The starting design was a 70-residue helical minibinder that lay against its target, a glyoxalase/bleomycin resistance/extradiol dioxygenase family protein from Pirellulaceae, through its first and third helices. Every structure and every effect on binding described here was predicted by computation, not measured.

Target sequence: MTDVSLRLLVIKTHDVPKVVAFYQLLGLNFAAEQHGKGPLHYSAPLGNGIFEIYPLSSEQRSDCTTRLGFAVADPDATVASTDDYGGRVIKPGRDTPWGYMALVSDPDGRTVEIYRA

Starting binder: NKEEEFQKLLVEFLGEDLKLSRRGASEEAVEALIEEKAAEVKKLGSEELLKEFLAIAEEMFEKYKARRAQ

Predicted structure:
């Protein structure tokens, strides 16, 4: 067991509402936040840490090469509406050597693995 | 500013649309949600933002109807 844990994950996007909606499919509960004169962003608890979605500035590019993995109670139910919320099912839920898992892409093209908890 | 308020309203709409979809809500319930949010967007005073919202809402409503037809 390690003393290190993921305290904060931030991703940025040009389409904040769509990306927030996509990750809400996973069961994350986002709330709007704004600190001082900073940009409006969205924050959700994730385990003991925080997952946040920020707008990209006009000069920034998406980190679409980032790959994420989440554990959820029912991967098949979780990904059922993926196409409707800007994502894409790459591989439907199936048994793998690492457990039952579905593979999707988020609206920005990040690969997202959805495991059974 | 108006764009940030619009973003909040759109996030709220998409979240409520997801909840209605998962509960198998009627088309009338989804239409009522769209009407309510359109009224809120209209209060921002931007015809461009209202048109953008309505285009997004129509797309989501068509997807909702397609899912129910199956």
């Amino acid at each position: 067991m390690t003393d290190v844990s993921l305290r904060l994950l931030v991703i940025k996007t040009h389409d904040v509402p769509k990306v927030v909606a996509f990750y809400q499919l996973l069961g994350l509960n986002f709330a709007a936040e704004q600190h001082g004169k900073g940009p409006l962003h969205y924050s959700a608890p994730l385990g003991n840490g925080i997952f946040e979605i920020y707008p990209l500035s006009s000069e920034q590019r998406s980190d679409c090469t980032t790959r994420l993995g989440f554990a959820v109670a029912d991967p098949d139910a979780t990904v059922a509406s993926t196409d409707d919320y800007g994502g894409r099912v790459i591989k439907p839920g199936r048994d793998t050597p690492w457990g039952y898992m579905a593979l999707v892409s988020d609206p920005d093209g990040r690969t997202v693995e959805i495991y059974r908890a | 500013n108006k764009e940030e308020e619009f973003q909040k309203l759109l996030v709220e709409f998409l979240g409520e649309d997801l909840k209605l979809s998962r509960r198998g809500a009627s088309e009338e319930a989804v239409e009522a949600l769209i009407e309510e949010k359109a009224a809120e967007v209209k209060k921002l005073g931007s015809e461009e933002l209202l048109k953008e919202f309505l285009a997004i809402a129509e797309e989501m409503f068509e997807k909702y109807k397609a899912r129910r037809a199956q």

Along the binder's first helix, Glu4, Gln7, Lys8, Leu10, Val11 and Leu14 covered a largely nonpolar target patch formed by Val16, Pro17, Ala21, Ala32, Leu40 and Tyr42. Farther along, Asp17, Leu18 and Arg22 met the target's Gln24, Leu25 and Tyr85. From the third helix, Met60, Lys63 and Arg67 reached the target's Asp84 and Tyr85. Each round made substitutions in the best binder so far, the incumbent, and was judged against it.

Round 1 paired L18P with K63H. Computed binding fell sharply, and the variant could not be placed reliably. Leu18 had nestled against the target's Gln24, Leu25 and Tyr85, while Lys63 had hydrogen-bonded to the target's Asp84 backbone. Proline probably disturbed the helix, and histidine has less reach than lysine, but their effects could not be separated.

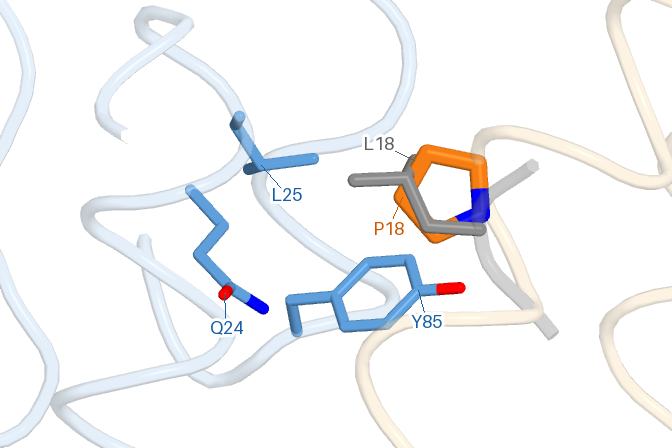
L18P laid onto the earlier pose near target Gln24, Leu25 and Tyr85, with the old side chain gray, the new one orange and target residues blue. The close-ups each come from a single predicted structure, whose polar contacts are dashed; only those that persist from model to model count as bonds in the text.

Round 2 combined Q7F, V11I, G15S and R22E, which were expected to hurt badly. No dependable pose emerged. Larger side chains at binder positions 7 and 11 may have crowded the target's Pro17 and Tyr42, and glutamate could not donate the hydrogen bond that Arg22 had offered the target's Leu25 backbone.

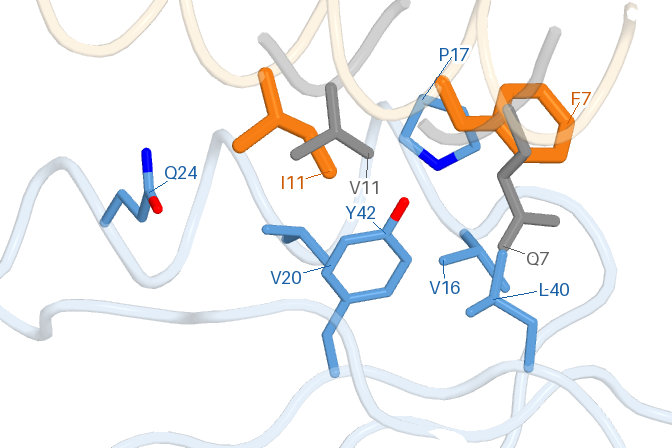
Q7F and V11I beside target Val16, Pro17, Leu40 and Tyr42.

In round 3, Q7E and G15A raised computed binding and were carried forward. Glu7 kept glutamine's length and its packing on the target's Val16, Pro17 and Tyr42, though contact with Leu40 lapsed, as did the binder's Leu18 backbone hydrogen bond to target Tyr85. Ala15, like the glycine, only grazed target Gln24. The contacts did not explain the gain, although alanine generally steadies a helix.

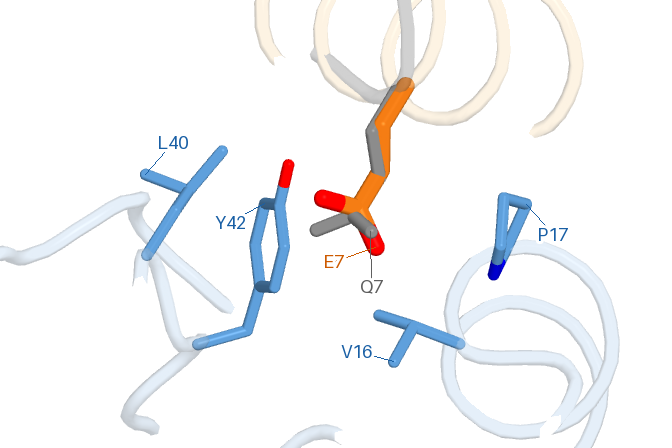
Q7E among target Val16, Pro17, Leu40 and Tyr42.

Round 4 tried L10Y and L18K, and computed binding dropped steeply. The binder's position became uncertain. Leu10 had rested on the target's Pro17, and Leu18 on its Gln24, Leu25 and Tyr85. Putting a charge into the latter, largely nonpolar contact was plausibly costly, though the bulkier tyrosine may have contributed.

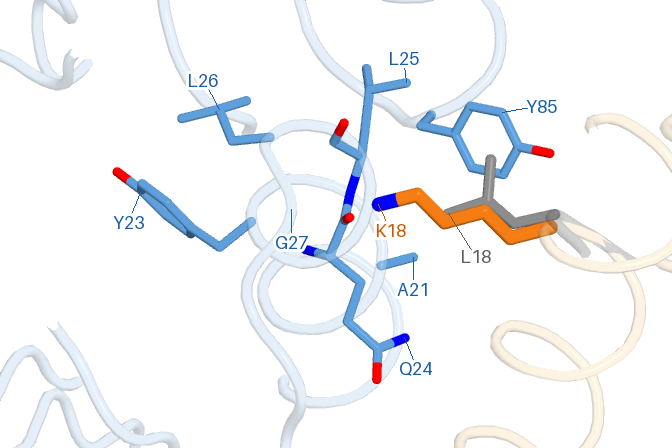
L18K laid onto the earlier pose near target Gln24, Leu25 and Tyr85.

Round 5 brought E4Y, E7A, K8Y and M60G, a set expected to hurt severely. The prediction settled on no reliable arrangement. Two large rings replaced side chains that had lain on the target's Leu40, while alanine and glycine removed those that had covered its Val16, Pro17, Tyr42 and Tyr85. Crowding, lost packing or both could have been responsible.

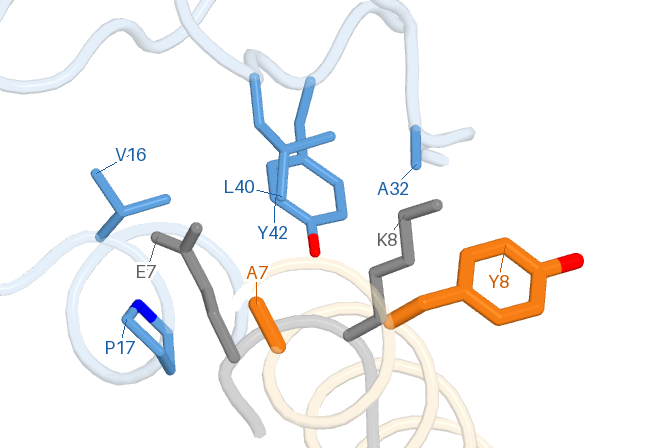
E7A and K8Y facing target Val16, Pro17, Ala32, Leu40 and Tyr42.

With K8I and M60Q in round 6, computed binding went up, making this the incumbent. Ile8 lay on the target's Leu40 as lysine had, offering a nonpolar partner with no charge to accommodate. Gln60 exchanged methionine's packing on target Tyr85 for a hydrogen bond to the target's Asp84 backbone. The binder's Glu4 also regained a hydrogen bond to target Gln34.

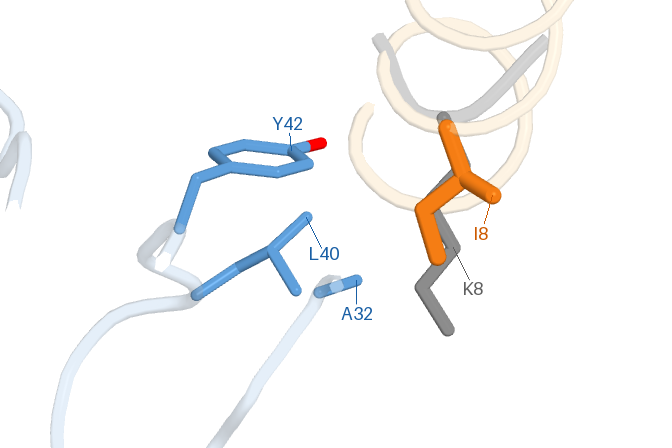
K8I next to target Ala32, Leu40 and Tyr42.

Round 7 introduced R22Q and R67V, which were expected to hurt. Gln22 lost arginine's hydrogen bond to the target's Leu25 backbone, and the short, neutral Val67 gave up the salt bridge with target Asp84. The binder's Gln60 lost its hydrogen bond too. Arginine's reach and polar tip seemed useful at one or both positions.

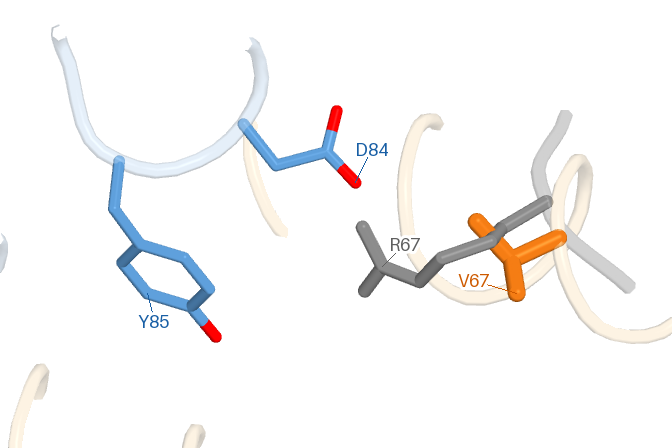
R67V opposite target Asp84 and Tyr85.

Round 8 made E4N and E16G. Computed binding rose, and both were kept. Asn4 still leaned on the target's Leu40 but no longer hydrogen-bonded to its Gln34, suggesting that this bond was dispensable. Binder position 16 made no lasting contact before or after. Both substitutions removed negative charge, but the contacts offered no clear reason for the improvement.

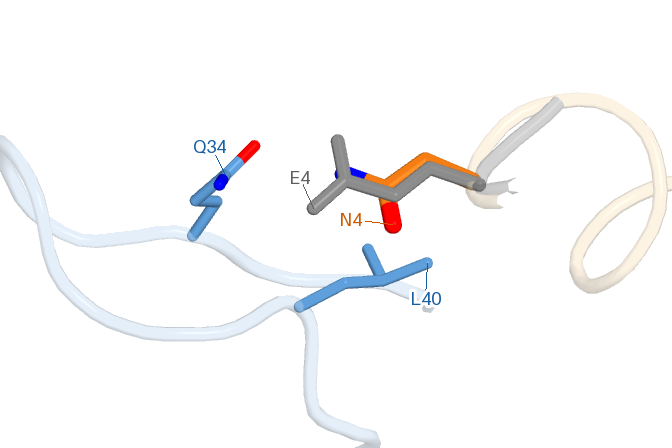
E4N near target Gln34 and Leu40.

In round 9, D17V and K43A sent computed binding far down. Asp17 had hydrogen-bonded to the target's Tyr85, which valine merely brushed, and binder position 43 lay away from the interface. Leaving the tyrosine without that polar partner may have mattered, though an indirect effect of K43A could not be excluded.

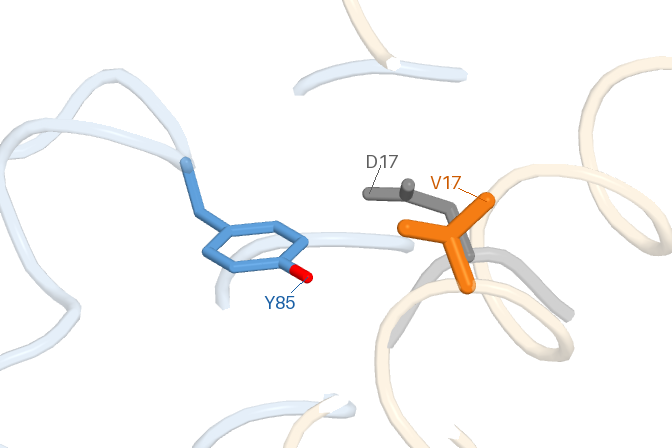
D17V beside target Tyr85.

Round 10 tested E7D and I8P, and the pair was expected to hurt greatly. No trustworthy pose remained. In the incumbent, Glu7 had packed across the nonpolar patch and hydrogen-bonded to target Tyr42, while Ile8 had covered target Ala32 and Leu40. Aspartate may have been too short, and proline, lacking a backbone NH, probably disrupted the helix.

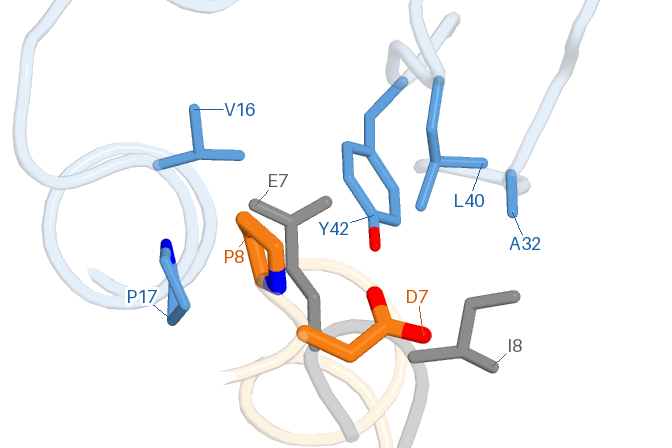
E7D and I8P laid onto the earlier pose by target Val16, Pro17, Ala32, Leu40 and Tyr42.

Round 11 combined N4D, D17S, L18I and Q60Y, leaving computed binding about level and the incumbent in place. Asp4 stayed on target Leu40, and Ser17 preserved the hydrogen bond to target Tyr85. Ile18 kept leucine's contacts and added target Ala21. Tyr60 packed against target Tyr85, while the binder's Lys63 and Arg67 lost their packing on target Asp84. Gains and losses may have cancelled.

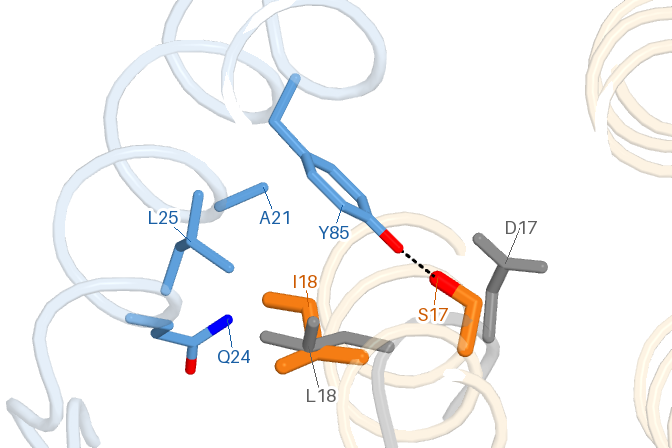
L18I and D17S near target Ala21, Gln24, Leu25 and Tyr85.

Round 12, with S21Q and F61S, was expected neither to help nor to hurt appreciably, so the incumbent stayed. The longer Gln21 reached toward the target's Ser81, Asp84 and Tyr85 but only skimmed them, and binder position 61 had no steady contact. The binder's Arg22 gained a hydrogen bond to the target's Thr78 backbone, while Arg67 lost packing on target Asp84.

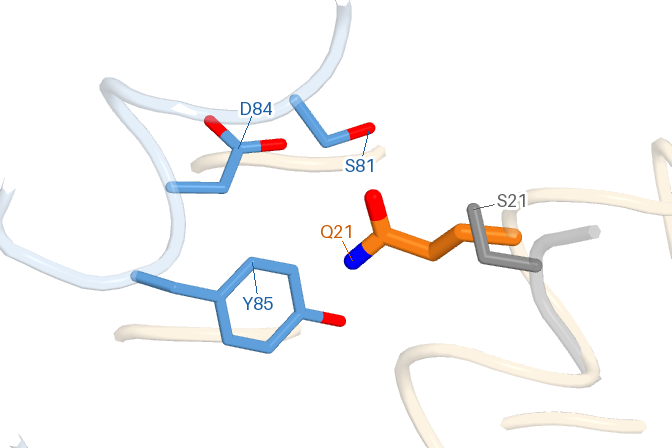
S21Q facing target Ser81, Asp84 and Tyr85.

L10K and A15E came in round 13, and computed binding went down heavily. Lys10 still lay on the target's Pro17, and Glu15, like alanine, scarcely met target Gln24. The contacts therefore left the loss unexplained, although both substitutions put charge where nonpolar side chains had been.

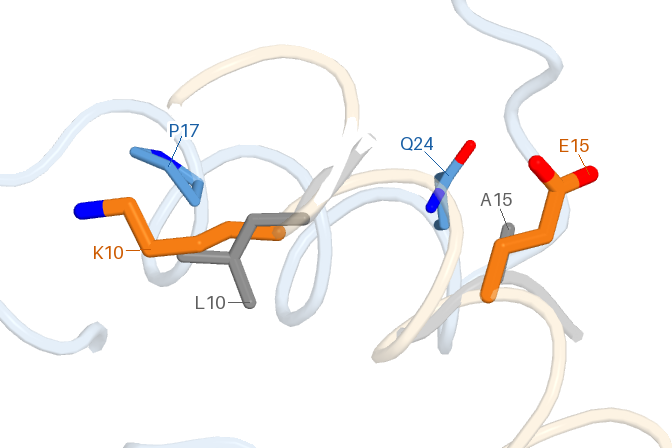
L10K and A15E alongside target Pro17 and Gln24.

Round 14 joined L9I, D17V, S21Q and K42R. Together they were expected to help, and they became the incumbent. Binder positions 9 and 42 made no persistent contact. Val17 again gave up the hydrogen bond to target Tyr85, but this time Gln21 hydrogen-bonded to both that tyrosine and target Ser81. Read with rounds 9 and 12, this suggested a handover in which glutamine took the role that aspartate vacated. The accompanying substitutions differed each time, so this remained an inference.

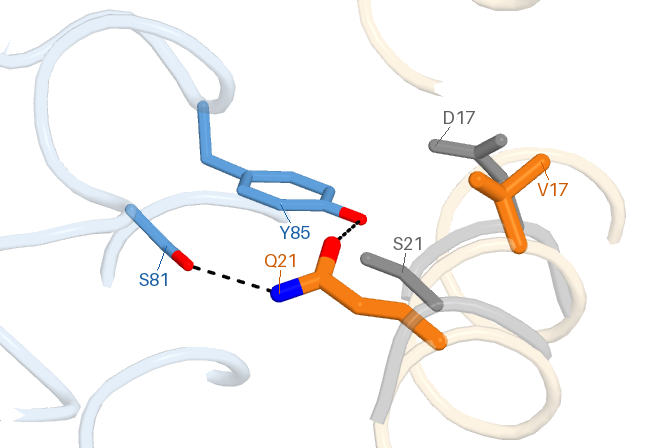
S21Q and D17V around target Ser81 and Tyr85.

In round 15, I8L and Q21K lowered computed binding by a wide margin. Leu8 shifted from the target's Ala32 and Leu40 to its Tyr42. Lys21 formed a salt bridge with target Asp84 but abandoned the hydrogen bonds to Ser81 and Tyr85. The binder's Glu7 lost packing on target Leu40, and Gln60 and Arg67 lost their hydrogen bond and packing, respectively, at target Asp84. The new charge pair apparently could not compensate.

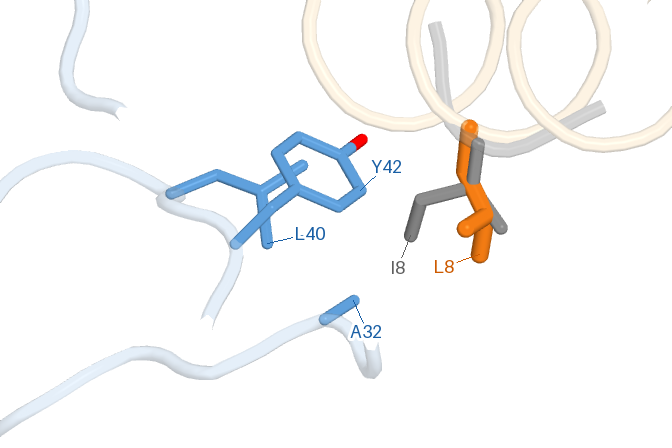
I8L beside target Ala32, Leu40 and Tyr42.

Round 16 made F6A and A39G, which increased computed binding and were retained. Neither binder position touched the target consistently before or after, so the contacts gave no explanation. An indirect change in how the binder's helices fitted together was one possibility.

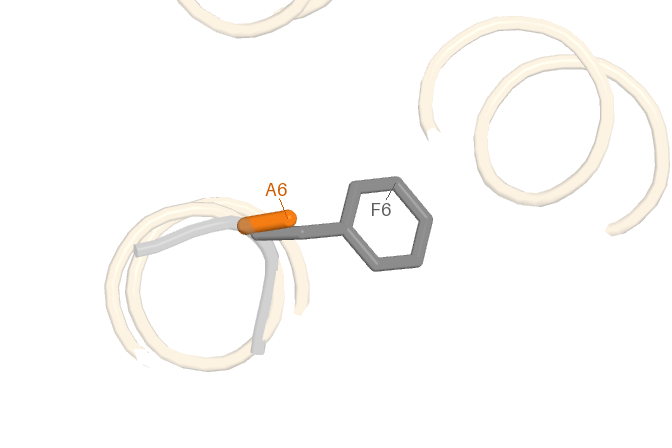
F6A, with no target residue close enough to be drawn.

Round 17 tried I8M and V11W. They were expected to hurt substantially, and the binder could no longer be positioned with confidence. Val11 had fitted against the target's Pro17 and Tyr42, where tryptophan was probably too large. Methionine also replaced the branched side chain that had covered target Ala32 and Leu40.

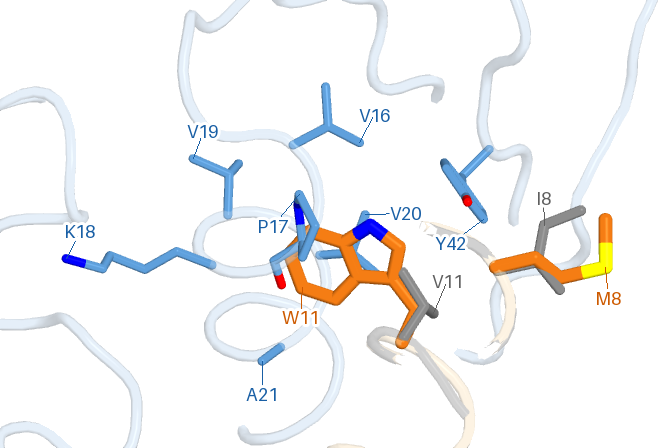
V11W and I8M laid onto the earlier pose near target Pro17, Val20, Ala21 and Tyr42.

The best design overall was the one from round 16, carrying E4N, F6A, Q7E, K8I, L9I, G15A, E16G, D17V, S21Q, A39G, K42R and M60Q. Its computed binding was far above that of the start, and its interface was predicted with confidence.

Final binder: NKENEAEIILVEFLAGVLKLQRRGASEEAVEALIEEKAGEVRKLGSEELLKEFLAIAEEQFEKYKARRAQ

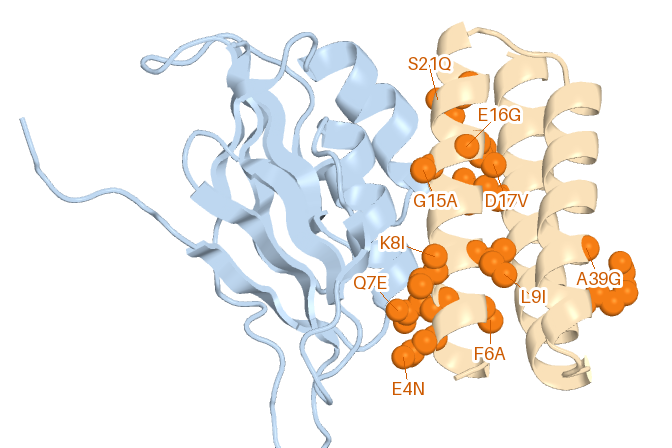
The whole final complex, with the target pale blue, the binder pale orange and side chains that differ from the start as orange spheres.

For this target, the predictions favored an unbroken first helix with moderately sized nonpolar side chains. The binder's Ile8 covered target Ala32 and Leu40, while Leu10, Val11 and Leu14 gathered around target Pro17. Leu18 met target Leu25 and Tyr85, and isoleucine appeared tolerable there. At binder position 7, glutamate combined packing with a hydrogen bond to target Tyr42.

The other end of the site favored polar partners. Target Tyr85 seemed to want a side-chain hydrogen bond from binder position 17 or 21, with the best design using Gln21 to engage target Ser81 as well. The binder's Arg22 and Gln60 bonded to the target backbone at Leu25 and Asp84, respectively. Lys63 packed against target Asp84, and Arg67 formed a salt bridge with it while also bonding to the target's Ala80 backbone.

The predictions disfavored variants with proline in the first helix, extra bulk at binder position 11, charge at 10 or 18, shorter side chains at 7, or the loss of these arginines. Because substitutions always came in groups, each preference was an inference from combinations.